A binder for this site on a bacterial transglutaminase-like domain-containing protein has two kinds of chemistry to satisfy. Loops crowded with acidic and basic side chains lie beside a stretch of aromatic and aliphatic ones. Covering nonpolar surface is generally favorable, but taking water away from a charge is costly unless a partner replaces it.

Target sequence: MINKSSLKLSKMELDVLDKLDTPEKIQKFIDEEITYDPKRENRSIQEVIRDKRAECYNGALLALACLLTHNYKASIVELLARDDEEHILCVYRVDGRYGSIAQSKFLGLKSRSPIYKSLHDLVISYMEFYFAFDGRYSLLSHTNLIPLAKYKNKWLHDGKIVVQMAKDLRNSEHFNLIDLKDPFYHVSNERFWKEVLFIPNGVKIPKSYLPRPKKI

The starting design is a 63-residue minibinder with two helices: MYKRPGESRDEYRKRKRKRTKEQLIPMLIPARELVAYLRAEGYNKEADTVAARIKELAQLTFR

Computed backbone of the complex, before any changes:
Amino acid sequence: MINKSSLKLSKMELDVLDKLDTPEKIQKFIDEEITYDPKRENRSIQEVIRDKRAECYNGALLALACLLTHNYKASIVELLARDDEEHILCVYRVDGRYGSIAQSKFLGLKSRSPIYKSLHDLVISYMEFYFAFDGRYSLLSHTNLIPLAKYKNKWLHDGKIVVQMAKDLRNSEHFNLIDLKDPFYHVSNERFWKEVLFIPNGVKIPKSYLPRPKKI
Amino acid sequence: MYKRPGESRDEYRKRKRKRTKEQLIPMLIPARELVAYLRAEGYNKEADTVAARIKELAQLTFR
């Protein structure tokens, strides 16, 4: 829960938080208004709204700010991958079920409806969408949801607190989804073309022009 | 990707970026050739979609 009187946000910034009162509206705003930008990971919510730019972490924090404004139970989680990039989700609960909101370059790594019985089940739903550029399914583990109380509301406007939260999240306990000795599996070429490269289906393309991920 | 014992945060980040670059660059070259093919065949909307996606992916991070 966020006390608006304690925020250092402009009226316009507060109106954004007030308007975005459902998970669906929040994800739509991220998809349509926020440009993916990996160059900075330390944007406060004020900066995200002002710049309209975020990577996965700052996008998850925007979603978190909106959800907390509207009295959802919400926090963030980090997903970790074997020889691949991490991802960060905003996670919320409705009637004891878990859903998510996320900023990502990949459609399959975005939101989930609140239909999952646990954080673990929610994270498992990402496994078949989480693959590296060599086609390898890579999702390994997730953290707990970050305990927010010690940061108060400072992360809304203070980039130093945003940085500290990311460090705390990264250094927290991790829970494996797979056995590290399990073999690697690979996404099909067709799915890789469609979901990673957006290669069109209704066009005749000679095989020599179809990029293929390297298999291990 | 896990940070190794004794590895600094900067060293870890450099290793992650190098790994992603090594995985990504081999895919982007043929994807750019596909864009040229699509334009040559008159599929300009499809070519624009793939070209924009290549530019987005070339940012080399998924956070």

All structures and effects on binding described here come from computation and would need to be checked by experiment. Each step edits the working design, meaning the best one so far, and is compared with it.

What does F62E, near the end of the binder's second helix, do to binding?

Prediction: The edit is predicted to improve binding greatly. The binder's Phe62 has no lasting contact with the target, whereas Glu62 forms a salt bridge with target Lys39. The gain plausibly comes from trading an unused nonpolar ring for a complementary charge, though a few contacts elsewhere also change. F62E joins the working design.

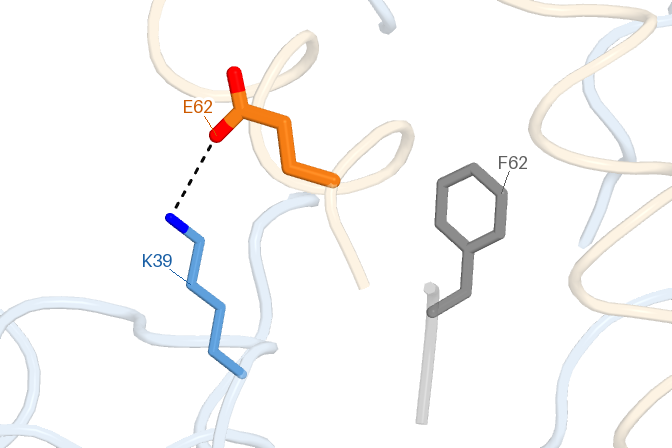
F62E beside target Lys39, with the earlier binder laid onto the new pose, the old side chain in gray, the new one in orange and the target residue in blue. Throughout, dashed lines are the polar contacts of just the one model drawn; only those that persist from model to model count as bonds in the text.

How does the design fare with E22M/L24S in the first helix?

Prediction: This variant is expected to be a much weaker binder and is set aside. In the working design, Leu24 rests against target Phe133, while Glu22 only grazes target Ile216. The variant cannot be placed reliably on the target, so its contacts are unknown. Replacing leucine with small, polar serine may uncover the aromatic ring, but the two edits are not tested separately.

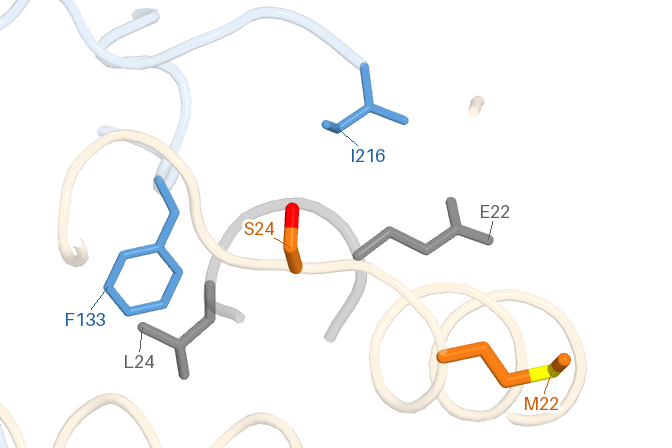
E22M/L24S laid onto the earlier design's pose, with target Phe133 and Ile216.

What follows from Q23K/Y37W, both in the first helix?

Prediction: Binding is expected to stay about the same, and neither edit is kept. The binder's Gln23 hydrogen-bonds to target Asp134. Lys23 forms salt bridges with target Asp83 and Asp134, but also approaches the target's positive Arg136. Binder Trp37 keeps tyrosine's contacts with target Pro206 and Tyr209 and adds Ile205, while losing a hydrogen bond to the target's Lys204 backbone. Gains and losses may cancel.

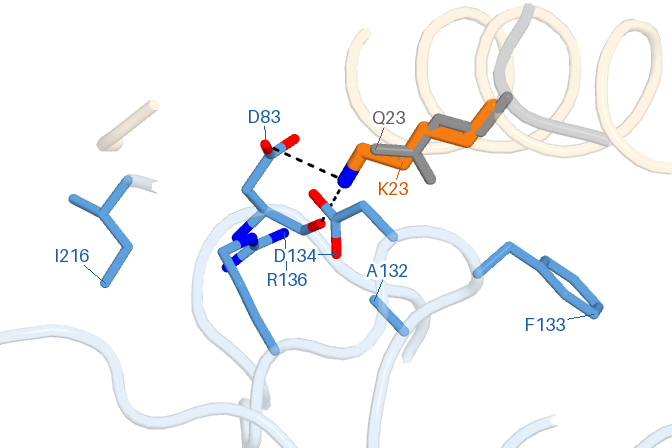
Q23K among target residues including Asp83, Phe133, Asp134 and Arg136.

What happens when E56K reverses a charge in the second helix?

Prediction: The reversal is predicted to impair binding, so the binder keeps Glu56. That residue's backbone hydrogen-bonds to target Lys105, whereas Lys56 lacks the bond and merely brushes target Thr35. Lysine has the same backbone, so the effect is probably indirect, perhaps arising from a positive side chain placed near the target's lysine.

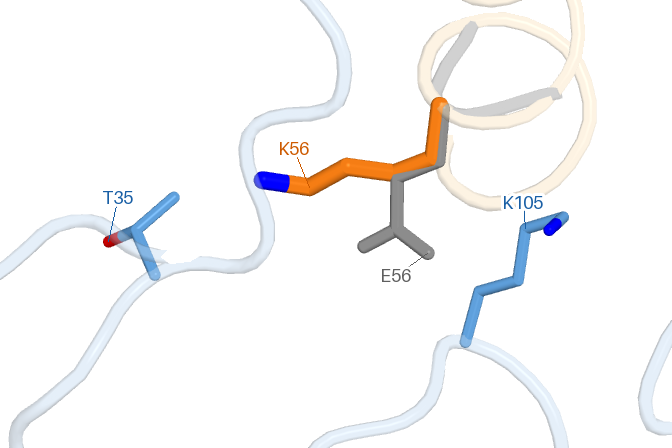
E56K with target Thr35 and Lys105.

Does E46D, which shortens an acidic side chain in the second helix, make a difference?

Prediction: A weaker binder is expected, and the edit is dropped. The binder's Glu46 lies against target Pro200 and Val203, but Asp46 reaches only Pro200. Glutamate's extra methylene seems to supply useful nonpolar contact. A salt bridge between binder Lys16 and target Glu86 also disappears and may contribute.

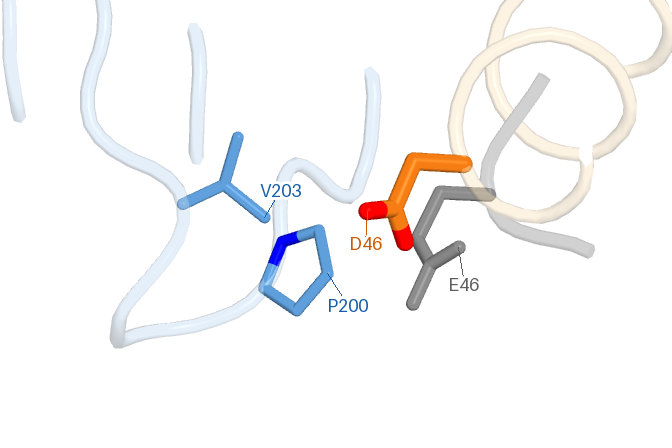
E46D with target Pro200 and Val203.

What is the effect of R13D/E62H, one edit in each helix?

Prediction: Together they are predicted to impair binding severely, and neither is kept. The binder's Arg13 forms salt bridges with target Glu41 and Glu86, while Asp13 finds no stable partner. Binder His62 gives up the bridge to target Lys39, instead touching target Cys56 and making a backbone hydrogen bond with target Tyr36. The binder also shifts on the target. Losing charge pairs in both helices is a likely cause, though each edit's share is unknown.

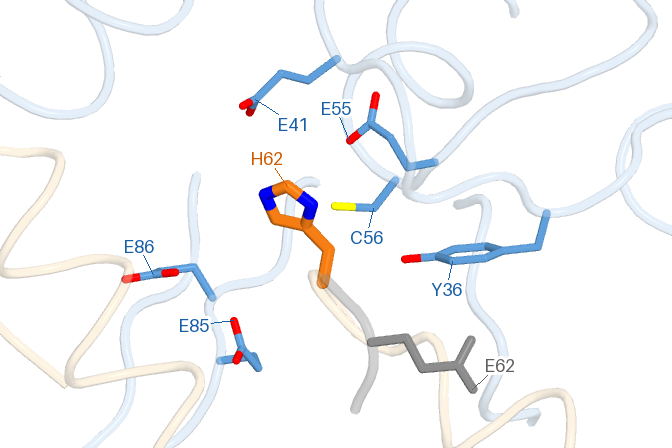
E62H, with the earlier binder laid onto the new pose and target residues including Tyr36, Glu55 and Cys56.

How does binding respond to Y12N in the first helix?

Prediction: Little or no change is predicted, and the working design keeps Tyr12. Its hydrogen bond to the backbone of target Asp83 is lost, and Asn12 makes no lasting contact. However, binder Arg19 gains a bond to that backbone, and binder Arg17 pairs with target Glu86. These neighbors may make up for the loss.

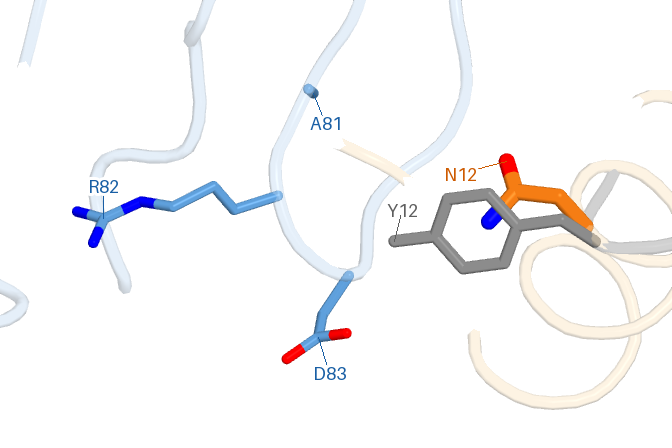
Y12N with target Ala81, Arg82 and Asp83.

What comes of L34F/Y37Q, which adds one ring to the first helix and removes another?

Prediction: The variant is expected to be a weaker binder and is not carried forward. Binder Phe34 retains leucine's contacts with target Ile199 and Ile205 and also reaches Tyr209 and Leu210. Binder Gln37 still meets target Tyr209, but loses the target's Pro206 and the hydrogen bond to its Lys204 backbone. The missing tyrosine may outweigh the added contacts, or phenylalanine may itself fit less well.

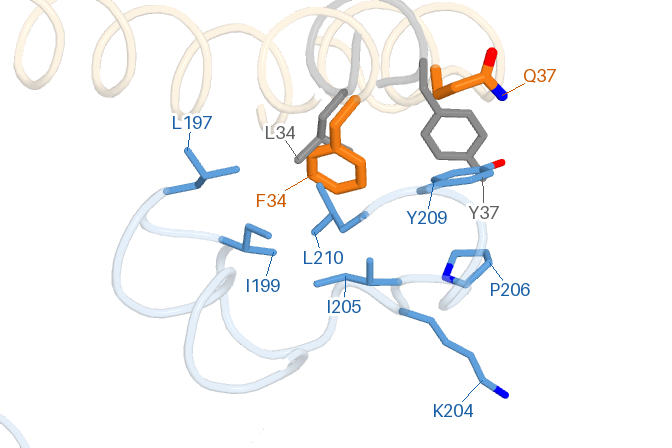
L34F/Y37Q with target residues including Ile199, Lys204, Ile205, Pro206 and Tyr209.

How does L34M/T49Y, spanning both helices, compare with the working design?

Prediction: The pair is predicted to impair binding and is discarded. Binder Met34 touches target Ile205 but lacks leucine's contact with Ile199. Binder Tyr49 settles against target Phe198, which threonine hardly reaches. Branched leucine may suit its nonpolar patch better than flexible methionine does, although a cost from the bulky tyrosine cannot be excluded.

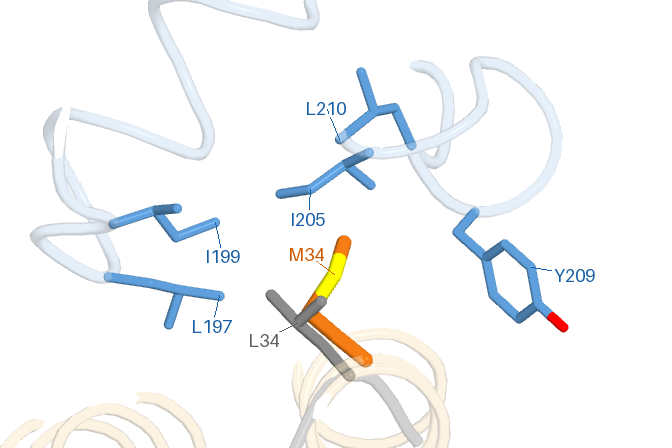
L34M with target residues including Leu197, Ile199 and Ile205.

What does E33V do at the edge of the first helix's contact surface?

Prediction: It is expected to give a weaker binder, so Glu33 stays. The binder's glutamate only skims target Tyr209, and valine makes fuller contact with it. Yet the whole binder shifts, and its Arg9 loses contacts with target Arg170 and His174 while its Tyr2 finds new partners. That rearrangement, or valine's low preference for helices, may outweigh the local gain.

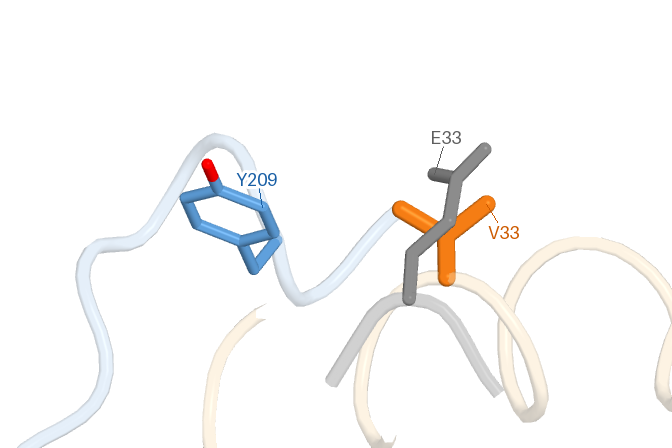
E33V beside target Tyr209.

What about L24I/E33L, also in the first helix?

Prediction: A far weaker binder is expected, and both edits are dropped. Binder Ile24 touches target Phe133 as leucine does, and binder Leu33, like glutamate, scarcely meets target Tyr209. These local contacts do not explain so large a change. Farther away, binder Arg9 loses target His174, and binder Lys16 loses a hydrogen bond to the backbone of target Ala81.

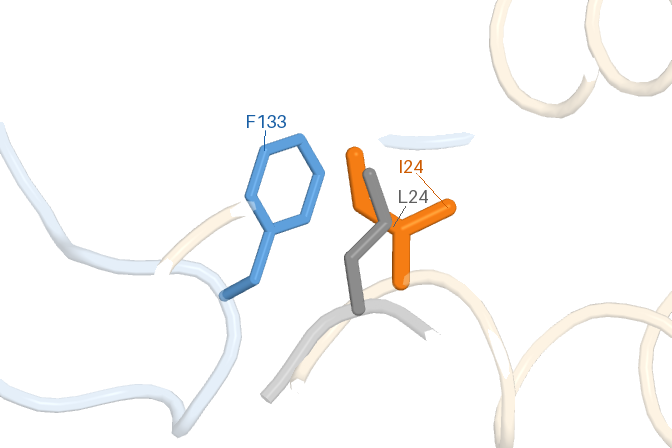
L24I beside target Phe133.

What happens when Y2R/E22R puts arginines in the binder's opening loop and first helix?

Prediction: The combination is predicted to impair binding greatly, leaving the working design unchanged. Binder Tyr2 lies against target Arg82, whereas Arg2 holds no stable contact. Binder Arg22 meets target Ile216 more fully than glutamate does. Repulsion between binder Arg2 and target Arg82 could loosen this end of the binder, where Met1 and Arg9 also lose contacts, but the charge reversal at position 22 may matter too.

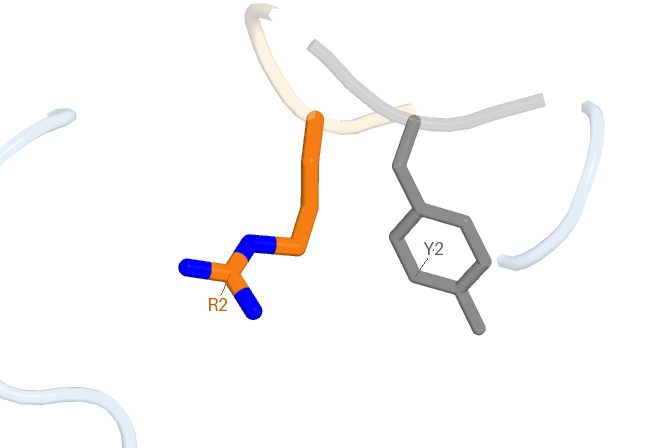
Y2R, with the earlier binder laid onto the new pose and no target residue near enough to draw.

How does the design fare when Q23L/T61L places a leucine in each helix?

Prediction: This pair is predicted to improve binding, and both edits join the working design. Binder Leu23 stays against target Phe133 and Asp134, without glutamine's hydrogen bond to Asp134 or its contact with Ile216. Neither threonine nor leucine at binder position 61 has a lasting target contact. Leucine may suit the aromatic ring or steady the helices, and binder Tyr2 also gains a hydrogen bond to target Arg82. Neither edit can be credited alone.

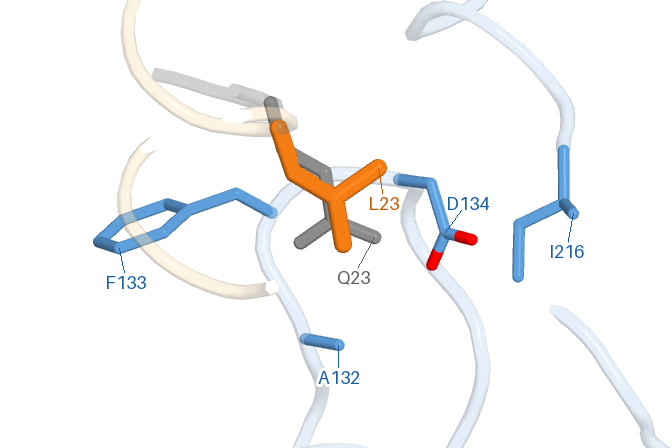
Q23L with target Ala132, Phe133, Asp134 and Ile216.

With those leucines in place, what does E46D do?

Prediction: It is again predicted to impair binding and is not kept. As before, binder Asp46 retains target Pro200 but loses Val203. The changes elsewhere differ between the two steps, so the repeated local loss supports the inference that glutamate's length matters.

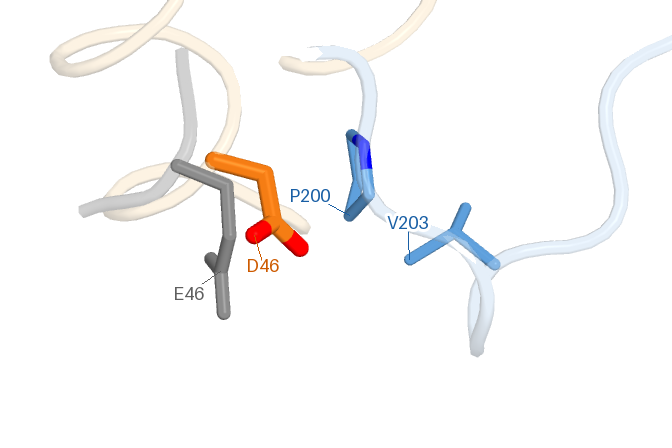
E46D beside target Pro200 and Val203.

What is the effect of Y37T, late in the first helix?

Prediction: The variant is expected to be a weaker binder, so Tyr37 remains. Binder Thr37 touches target Tyr209, but loses target Pro206 and the hydrogen bond to the target's Lys204 backbone. Glutamine shows the same losses, whereas tryptophan keeps Pro206 without the hydrogen bond, in a pair predicted to be neutral. This suggests that the ring matters more than the hydroxyl.

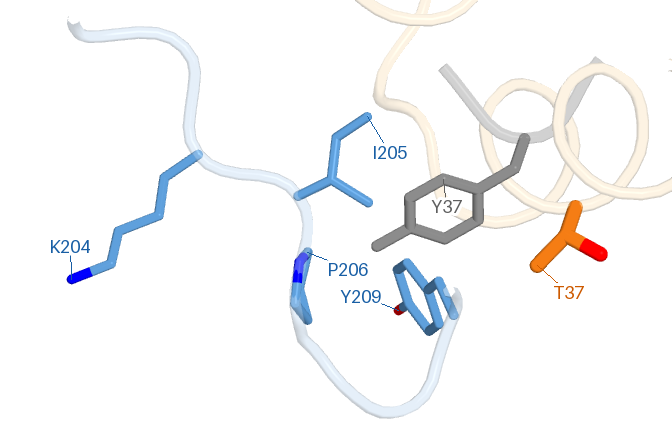
Y37T with target Lys204, Ile205, Pro206 and Tyr209.

The best design overall carries Q23L/T61L/F62E and is expected to be a much stronger binder than the starting design.

Final sequence: MYKRPGESRDEYRKRKRKRTKELLIPMLIPARELVAYLRAEGYNKEADTVAARIKELAQLLER

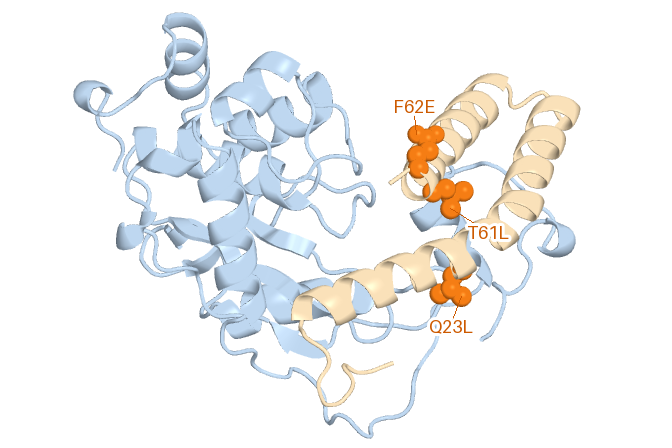
The final complex, with the target in pale blue, the binder in pale orange and the side chains changed by Q23L/T61L/F62E as orange spheres.

At the target's charged loops, the predictions favor complementary charges. The clearest case is glutamate at binder position 62, facing target Lys39. Binder Arg13 and Arg17 pair with target Glu41 and Glu86, and glutamate is preferred to lysine at binder position 56, near target Lys105.

Along the nonpolar stretch, the predictions favor binder leucines at 23 and 24 against target Phe133 and at 34 against target Ile199 and Ile205, though these, like binder Leu61, are tested only in paired edits. Binder Met27, Val50 and Leu57 add nonpolar contacts but are never varied. The modelled interface also prefers an aromatic ring at binder position 37, beside target Pro206 and Tyr209, and a side chain at binder position 46 long enough to reach target Val203.

The changes to avoid, on these predictions, are breaking the charge pairs, shrinking binder positions 37 or 46, and replacing binder Glu33 with an aliphatic residue. Arginines introduced together at binder positions 2 and 22 are also disfavored.